The target was a nucleotidyltransferase domain-containing protein from Paenibacillus, possibly just one domain of the full protein. Its site spanned a helix bearing both hydrophobic and acidic side chains, the neighbouring strands and several loops.

Target sequence: MNKLTAEQISTLTDVEQKSIHKLKERVSEIFHLQSLILFGSKARGDFEDSSDVDVLVLVEEEKDWHNQEKLSDITFEINMKYDTQLTCILENCRNWETEDEGIWLPLKDNISREGIVIEI

The binder was a 66-residue minibinder with this starting sequence: QNYFDDEFERNYRLLMRYPRFRRRARRQWYYFEYGARTRRQRDDNERAFPALVEKMARYVREHLLR

The predicted pose of the binder on its target:
Amino acid sequence: MNKLTAEQISTLTDVEQKSIHKLKERVSEIFHLQSLILFGSKARGDFEDSSDVDVLVLVEEEKDWHNQEKLSDITFEINMKYDTQLTCILENCRNWETEDEGIWLPLKDNISREGIVIEI
Amino acid sequence: QNYFDDEFERNYRLLMRYPRFRRRARRQWYYFEYGARTRRQRDDNERAFPALVEKMARYVREHLLR
Repeated sequence: MNKLTAEQISTLTDVEQKSIHKLKERVSEIFHLQSLILFGSKARGDFEDSSDVDVLVLVEEEKDWHNQEKLSDITFEINMKYDTQLTCILENCRNWETEDEGIWLPLKDNISREGIVIEI
Repeated sequence: QNYFDDEFERNYRLLMRYPRFRRRARRQWYYFEYGARTRRQRDDNERAFPALVEKMARYVREHLLR
């Protein structure tokens, strides 16, 4: 899986790059962030002007209601501030790695094939 | 218990009028629906999605409605 900075990902606009930096900052304040992985049309390069920026957020914490709400709040605030369309998925990094029954395998297969690990 | 009540439907219908919020709600539900593989994950998602929809609908009412 390729590793690129937000600035090296040519499919992201300037504001999308800024929103991803803010996402990393905000998520790191409340989670033990392992990685951010860009996927979907922005990772594949077949996006349209209105395409979402799909990001997998891998953390050491559990995927539960409270943690999903916290990530949703962060994402909503960033999208309002920068006028972006980040769509984030929260996953526990151990569950993601082990292909636990709680992981949607078709999604994992797609992300493994097309994903870009966002450096810093 | 049932987080998809009349208030949810009212909020969801409001979001469908605004393309950016419609797209985000549909994509988030898609990931919740197809990503939940345990009963606990499904219960968490059914609680989390209406909360997200309510937050978006509140933003629309405060900033985009006249």

Everything said here about structures and binding comes from computational prediction, with nothing measured in the lab. Each round made one change to the running best, which at first was the starting design, a binder that could not be placed on the target with confidence.

## Round 1: R37S

Replacing the binder's R37 with serine reduced predicted binding. This position lay in the loop between the second and third helices, where the change traded a long, positive side chain for a short, neutral one. Neither version had a reliable pose, so the loss could not be traced to a contact.

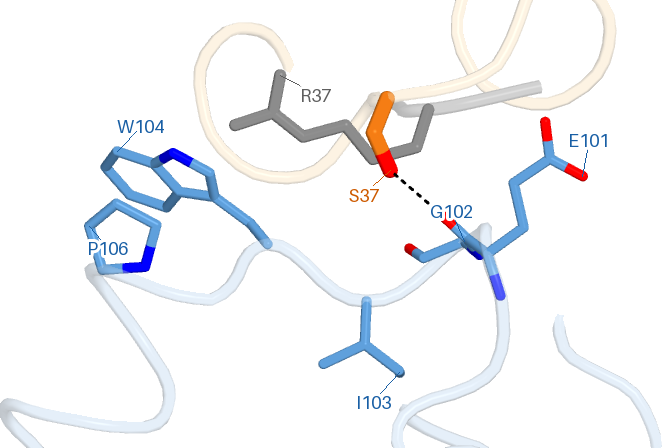
R37S, with the old side chain in gray, the new one in orange, and target residues E101, G102, I103, W104 and P106 in blue. In every panel, a dashed line is a polar contact in that particular model; the discussion ignores those that don't recur across predictions.

## Round 2: R37H

Histidine at the same loop position also scored below the starting design. It kept more bulk than serine, but histidine is shorter than arginine and mostly uncharged at neutral pH. The binder's placement remained uncertain, and R37 stayed.

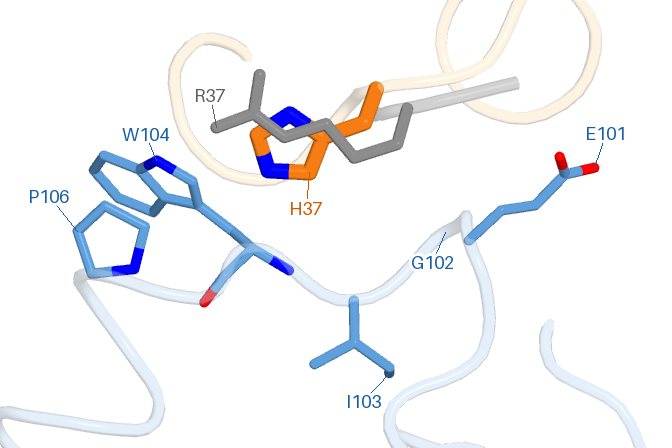
R37H, shown with target residues E101, G102, I103, W104 and P106.

## Round 3: L52N

L52N, in the binder's third helix, gave a poorer predicted binder. Leucine is hydrophobic and well suited to helices, whereas asparagine is polar and a weaker helix former. Either difference could have mattered, although there was no dependable interface against which to check.

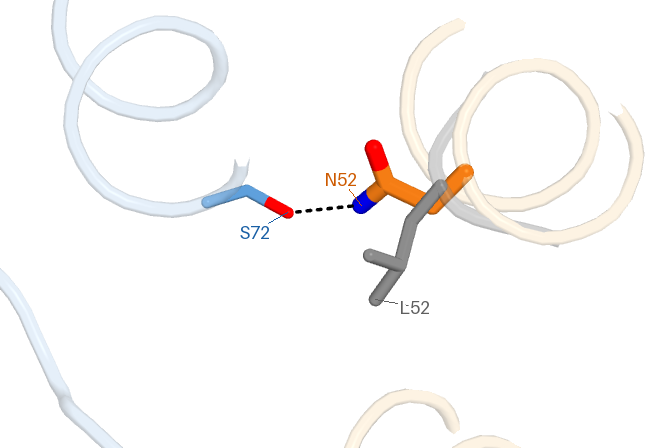
L52N, shown with the target's S72.

## Round 4: R27M

In the binder's second helix, R27M was predicted to impair binding. Methionine preserved a long, flexible side chain while giving up arginine's charge and hydrogen-bond donors. This hinted that length alone was insufficient here, but neither design docked convincingly.

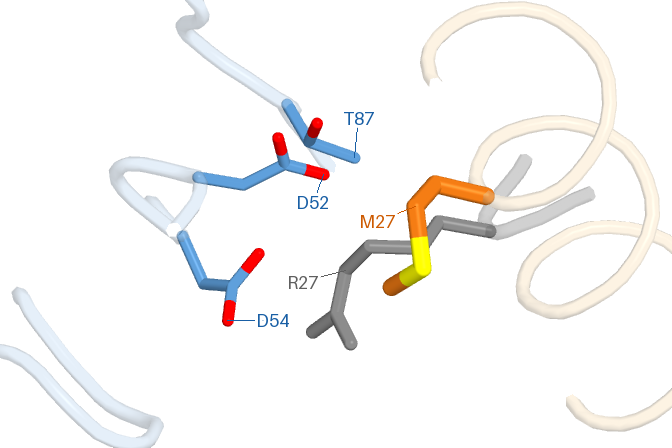
R27M, shown with target residues D52, D54 and T87.

## Round 5: R37Y

The predicted effect of R37Y, back in the binder's loop, was negative, and the pose was still unresolved. Serine, histidine and tyrosine had now all scored below arginine. Since they range from small to large, the likelier missing ingredient was arginine's charge or flexible reach, which bulk could not replace.

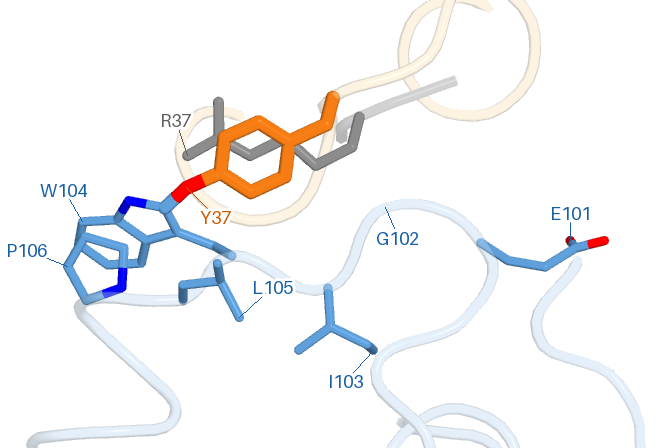
R37Y, shown with the target's E101 through P106.

## Round 6: R24K

R24K, in the binder's second helix, left predicted binding essentially unchanged. Lysine, like arginine, is long and positive, so the chemistry shifted little. The binder still lacked a well-defined position on the target, and the change was not kept.

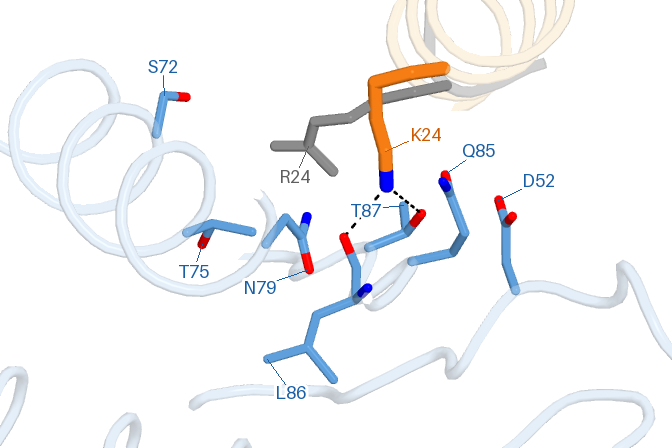
R24K, shown with target residues including D52, N79, Q85 and T87.

## Round 7: R40N

With R40N, near the start of its third helix, the binder scored about level with the starting design. Losing this positive charge had no evident cost, which suggested that the binder's many arginines were not equally important. No trustworthy contacts were available to say more, and R40 was retained.

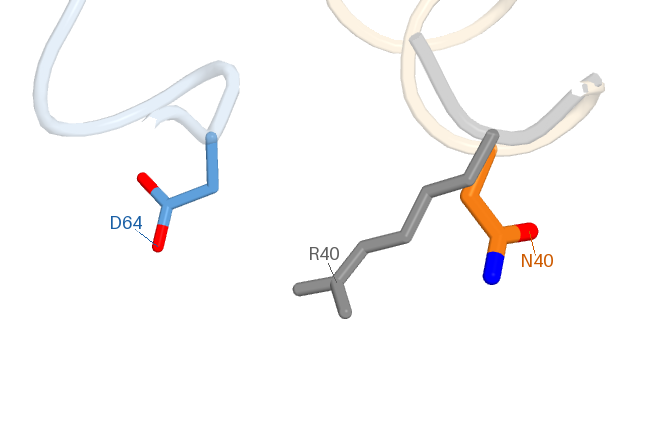
R40N, shown with the target's D64.

## Round 8: T38H

Predicted binding was reduced when the binder's T38 became histidine. A small, branched side chain gave way to a larger ring, which may have suited the loop less well. That remained a guess, since both placements were uncertain.

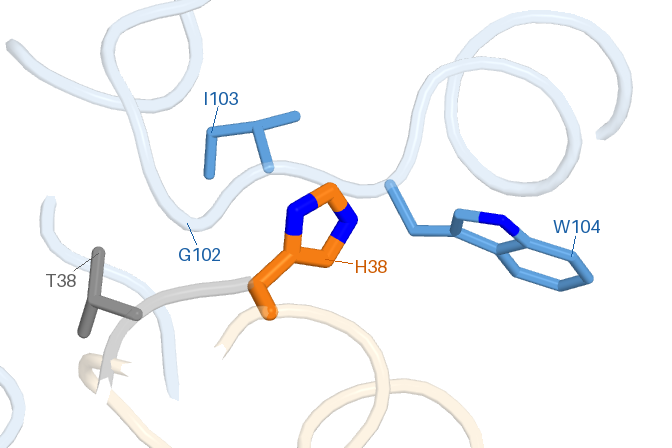
T38H, shown with target residues G102, I103 and W104.

## Round 9: Q28Y

Q28Y had a roughly neutral predicted effect. Tyrosine offered a broad aromatic surface in the middle of the binder's second helix, where glutamine had offered a polar amide. The extra surface did not settle the binder onto the target, and the starting design remained the running best.

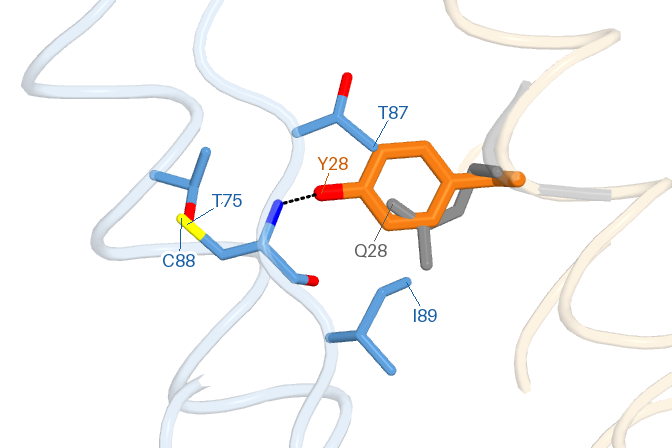
Q28Y, shown with target residues T75, T87, C88 and I89.

## Round 10: F32R

One turn further along that helix, F32R made a poorer predicted binder. A hydrophobic ring became a charged group that is costly to bury. This could have disturbed packing within the binder or against the target, and the models were too uncertain to tell which.

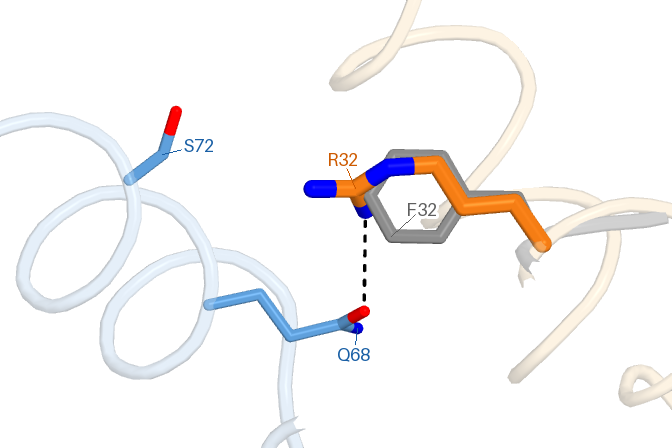
F32R, shown with the target's Q68 and S72.

## Round 11: R27E

R27E, a charge reversal in the binder's second helix, scored below the running best. Neutral methionine and negative glutamate had now both fallen short of arginine. A preference for positive charge would fit both results and the acidic character of the site, though no reliable pose yet supported it.

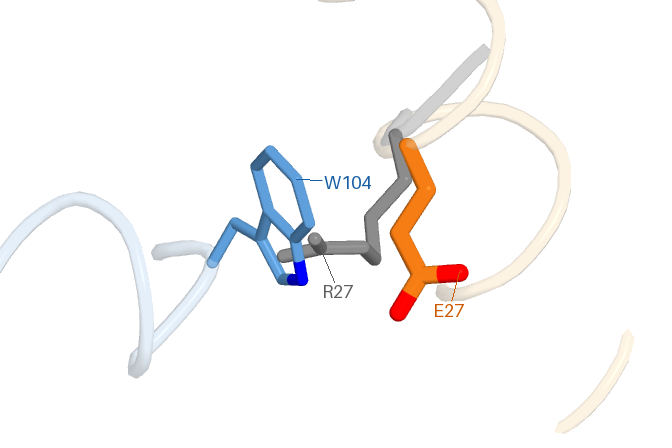
R27E, with the old binder laid onto the new pose and the target's W104 drawn.

## Round 12: R20N

Changing the binder's R20 to asparagine was predicted to impair binding. The same substitution had been neutral at position 40, so its cost apparently depended on location. Here, early in the second helix, arginine's reach or charge may have been useful, but no target partner could be assigned with confidence.

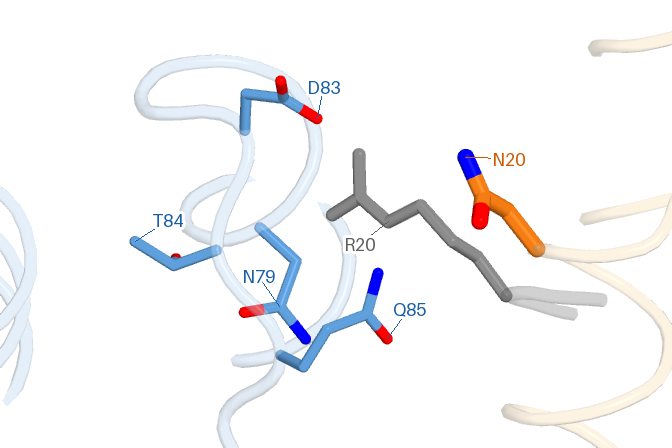
R20N, shown with target residues N79, D83, T84 and Q85.

## Round 13: A48G

Predicted binding was about the same after A48G, in the binder's third helix. Glycine removes alanine's methyl group and tends to loosen a helix, yet no penalty showed. In a binder without a settled pose this was weak evidence of tolerance, and A48 stayed.

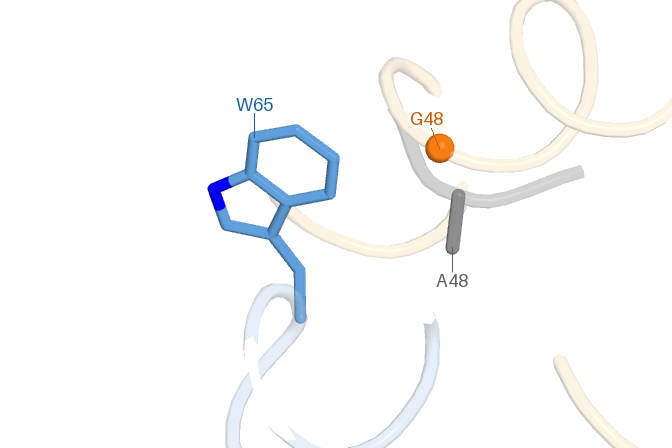
A48G, shown with the target's W65.

## Round 14: R24N

R24N scored neither clearly above nor clearly below the running best and was set aside. Asparagine shortened this second-helix side chain and removed its charge, while the binder's placement stayed doubtful. Together with R24K, it suggested that positive charge contributed little at position 24.

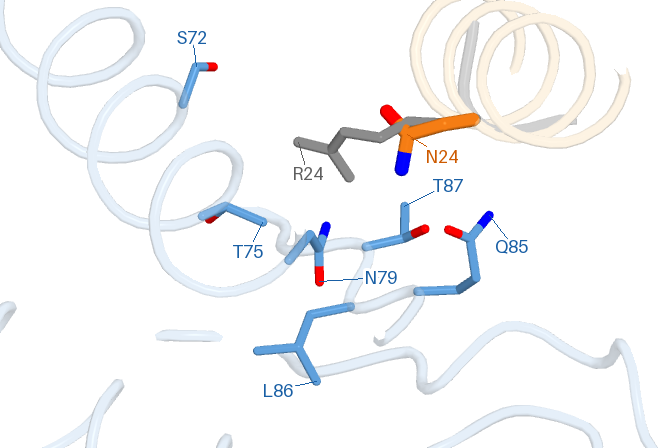
R24N, shown with target residues including T75, N79, Q85 and T87.

## Round 15: Y31Q

Y31Q, also in the binder's second helix, had a negative predicted effect. Glutamine can form hydrogen bonds but lacks tyrosine's flat ring, so lost packing was a plausible cause. Neither model was firm enough to confirm it, and the starting design was still the running best.

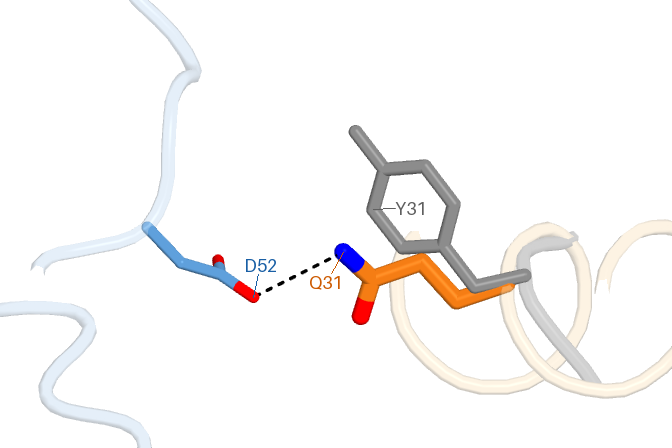
Y31Q, with the old binder laid onto the new pose and the target's D52 drawn.

## Round 16: R24L

R24L greatly improved predicted binding and became the running best. With arginine at this second-helix position, the binder had no reliable placement. With leucine it took up a defined pose, in which L24 rested against the target's Q85.

Arginine, lysine and asparagine are all charged or polar, and they had performed alike. Leucine's advantage therefore probably came from its compact hydrophobic side chain, which can lie against the carbon portion of a glutamine without burying a polar group of its own. The contact with Q85 seemed too modest to explain the whole gain, so leucine may also have let the surrounding helix seat properly.

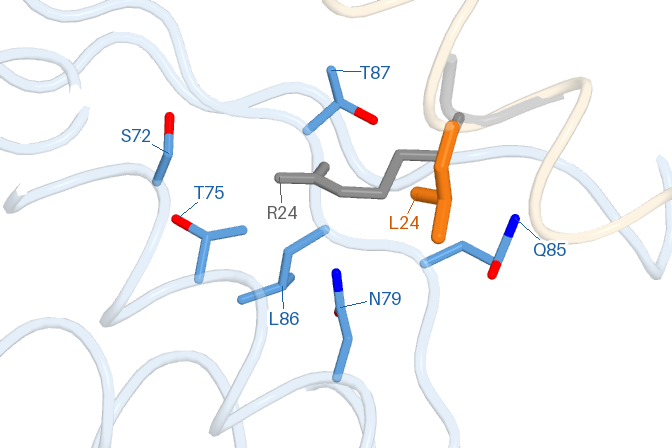
R24L, shown with target residues S72, T75, N79, Q85, L86 and T87.

## Round 17: T38S

Added to the design carrying L24, T38S left predicted binding effectively unchanged. The binder's T38 had made no consistent contact with the target, and serine only grazed the target's E101. Removing a methyl group at the fringe of the interface, while keeping the hydroxyl, apparently mattered little. Unlike the larger histidine tried on the starting design, serine was tolerated in this loop, but it was not carried forward.

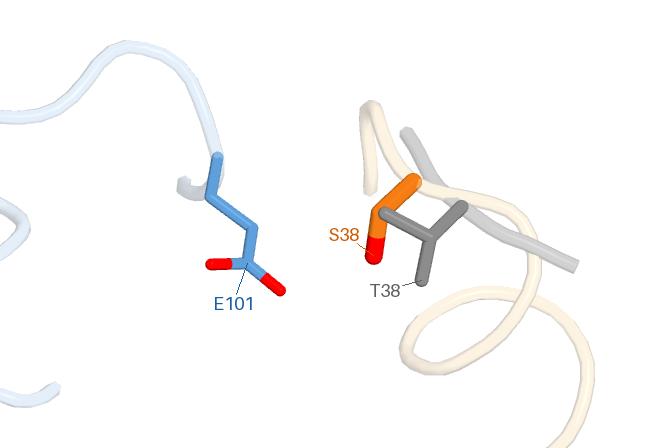
T38S, shown with the target's E101.

## Round 18: R47W

R47W, in the binder's third helix, scored about the same as the running best. Arginine had lain against the target's W65, and tryptophan did likewise. Elsewhere, the binder's D44 gained a hydrogen bond to the backbone of that same target residue, without a net predicted benefit. Both arginine and tryptophan offer flat groups that can meet an aromatic ring, which may explain why they were interchangeable. R47 was kept.

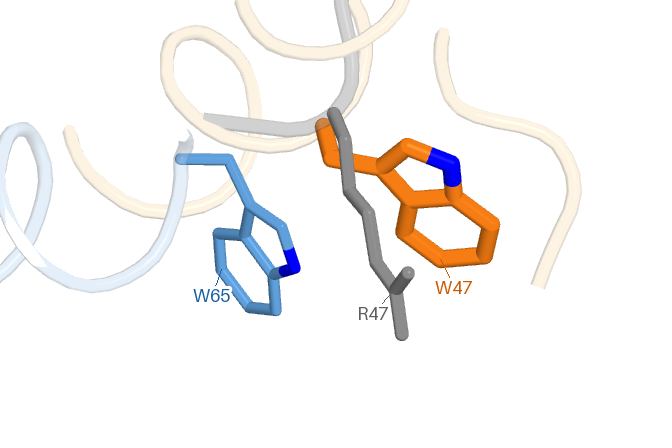
R47W, shown with the target's W65.

## Round 19: F21M

F21M produced a far better predicted binder and became the running best. In the binder's second helix, F21 had contacted the target's M80, whereas M21 nestled against both F76 and M80. Methionine is hydrophobic like phenylalanine but slimmer and more flexible, so it probably fitted this patch of the target's helix better than a rigid ring could.

Contacts shifted elsewhere too. The binder's Q41 gained packing against the target's G102, as did the binder's K55 against the target's E77. Hydrogen bonds were lost between the binder's Q28 and the target's C88 backbone, and between the binder's G35 backbone and the target's K63. The gain may thus have reflected a broader adjustment of the interface as well as the local fit.

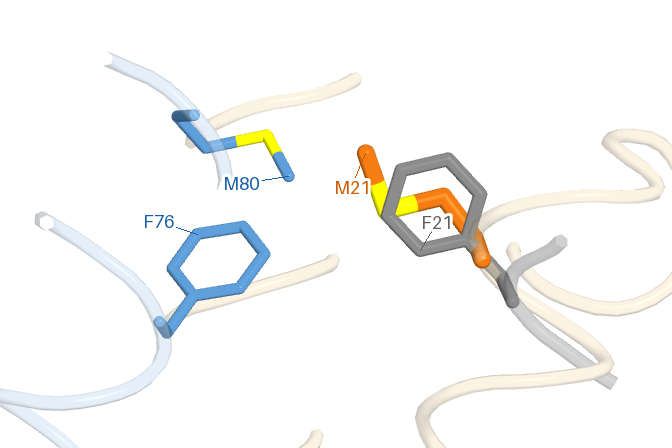
F21M, shown with the target's F76 and M80.

## The final design

The best design overall carried R24L and F21M. It scored far above the starting design and had a confidently predicted interface.

Final sequence: QNYFDDEFERNYRLLMRYPRMRRLARRQWYYFEYGARTRRQRDDNERAFPALVEKMARYVREHLLR

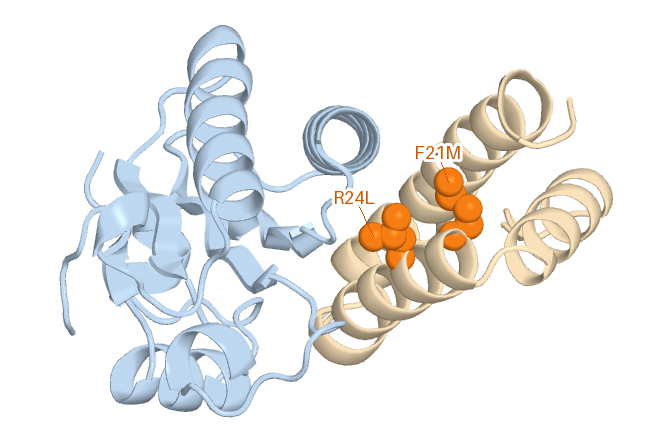
The whole final complex, with the target in pale blue, the binder in pale orange, and the side chains changed by F21M and R24L as orange spheres.

## What this target wants from a binder

The predictions favored a binder that presented its second and third helices, and the loop between them, to the site. The clearest preferences were for hydrophobic, non-aromatic side chains at two binder positions: leucine at 24, against the target's Q85, and methionine at 21, against F76 and M80. The binder's M56 and Y59 joined the packing around F76, and its L52 lay against the target's S72.

Around this patch, the predictions favored long, positive side chains facing the target's acids. In the final model, salt bridges linked the binder's R20 to the target's D83, R23 to D52, R27 to D52 and D54, and K55 to E77. R20 also hydrogen-bonded to the target's backbone at N79 and T84. These contacts offered a likely reason, in hindsight, for the losses at positions 20 and 27. Arginine was preferred at binder position 37 too, although it lay along the target's G102, I103 and W104 without a salt bridge.

Aromatic residues supplied further packing. The binder's Y31 met the target's F39, D54, T87 and I89 and hydrogen-bonded to D54, a job suited to a ring with a hydroxyl. The binder's Y30 and Y34 contacted the target's W104, and its F32 met the target's Q68. Binder positions 38 and 47 were more permissive, accepting serine and tryptophan respectively.

The predictions argued against replacing the binder's R20, R27 or R37, putting non-aromatic polar or charged residues at 31, 32 or 52, and placing histidine at 38, with the caveat that these changes were all tested before the binder had a reliable pose. Most of all, they favored leucine over a charged or polar side chain at 24, and flexible methionine over phenylalanine at 21.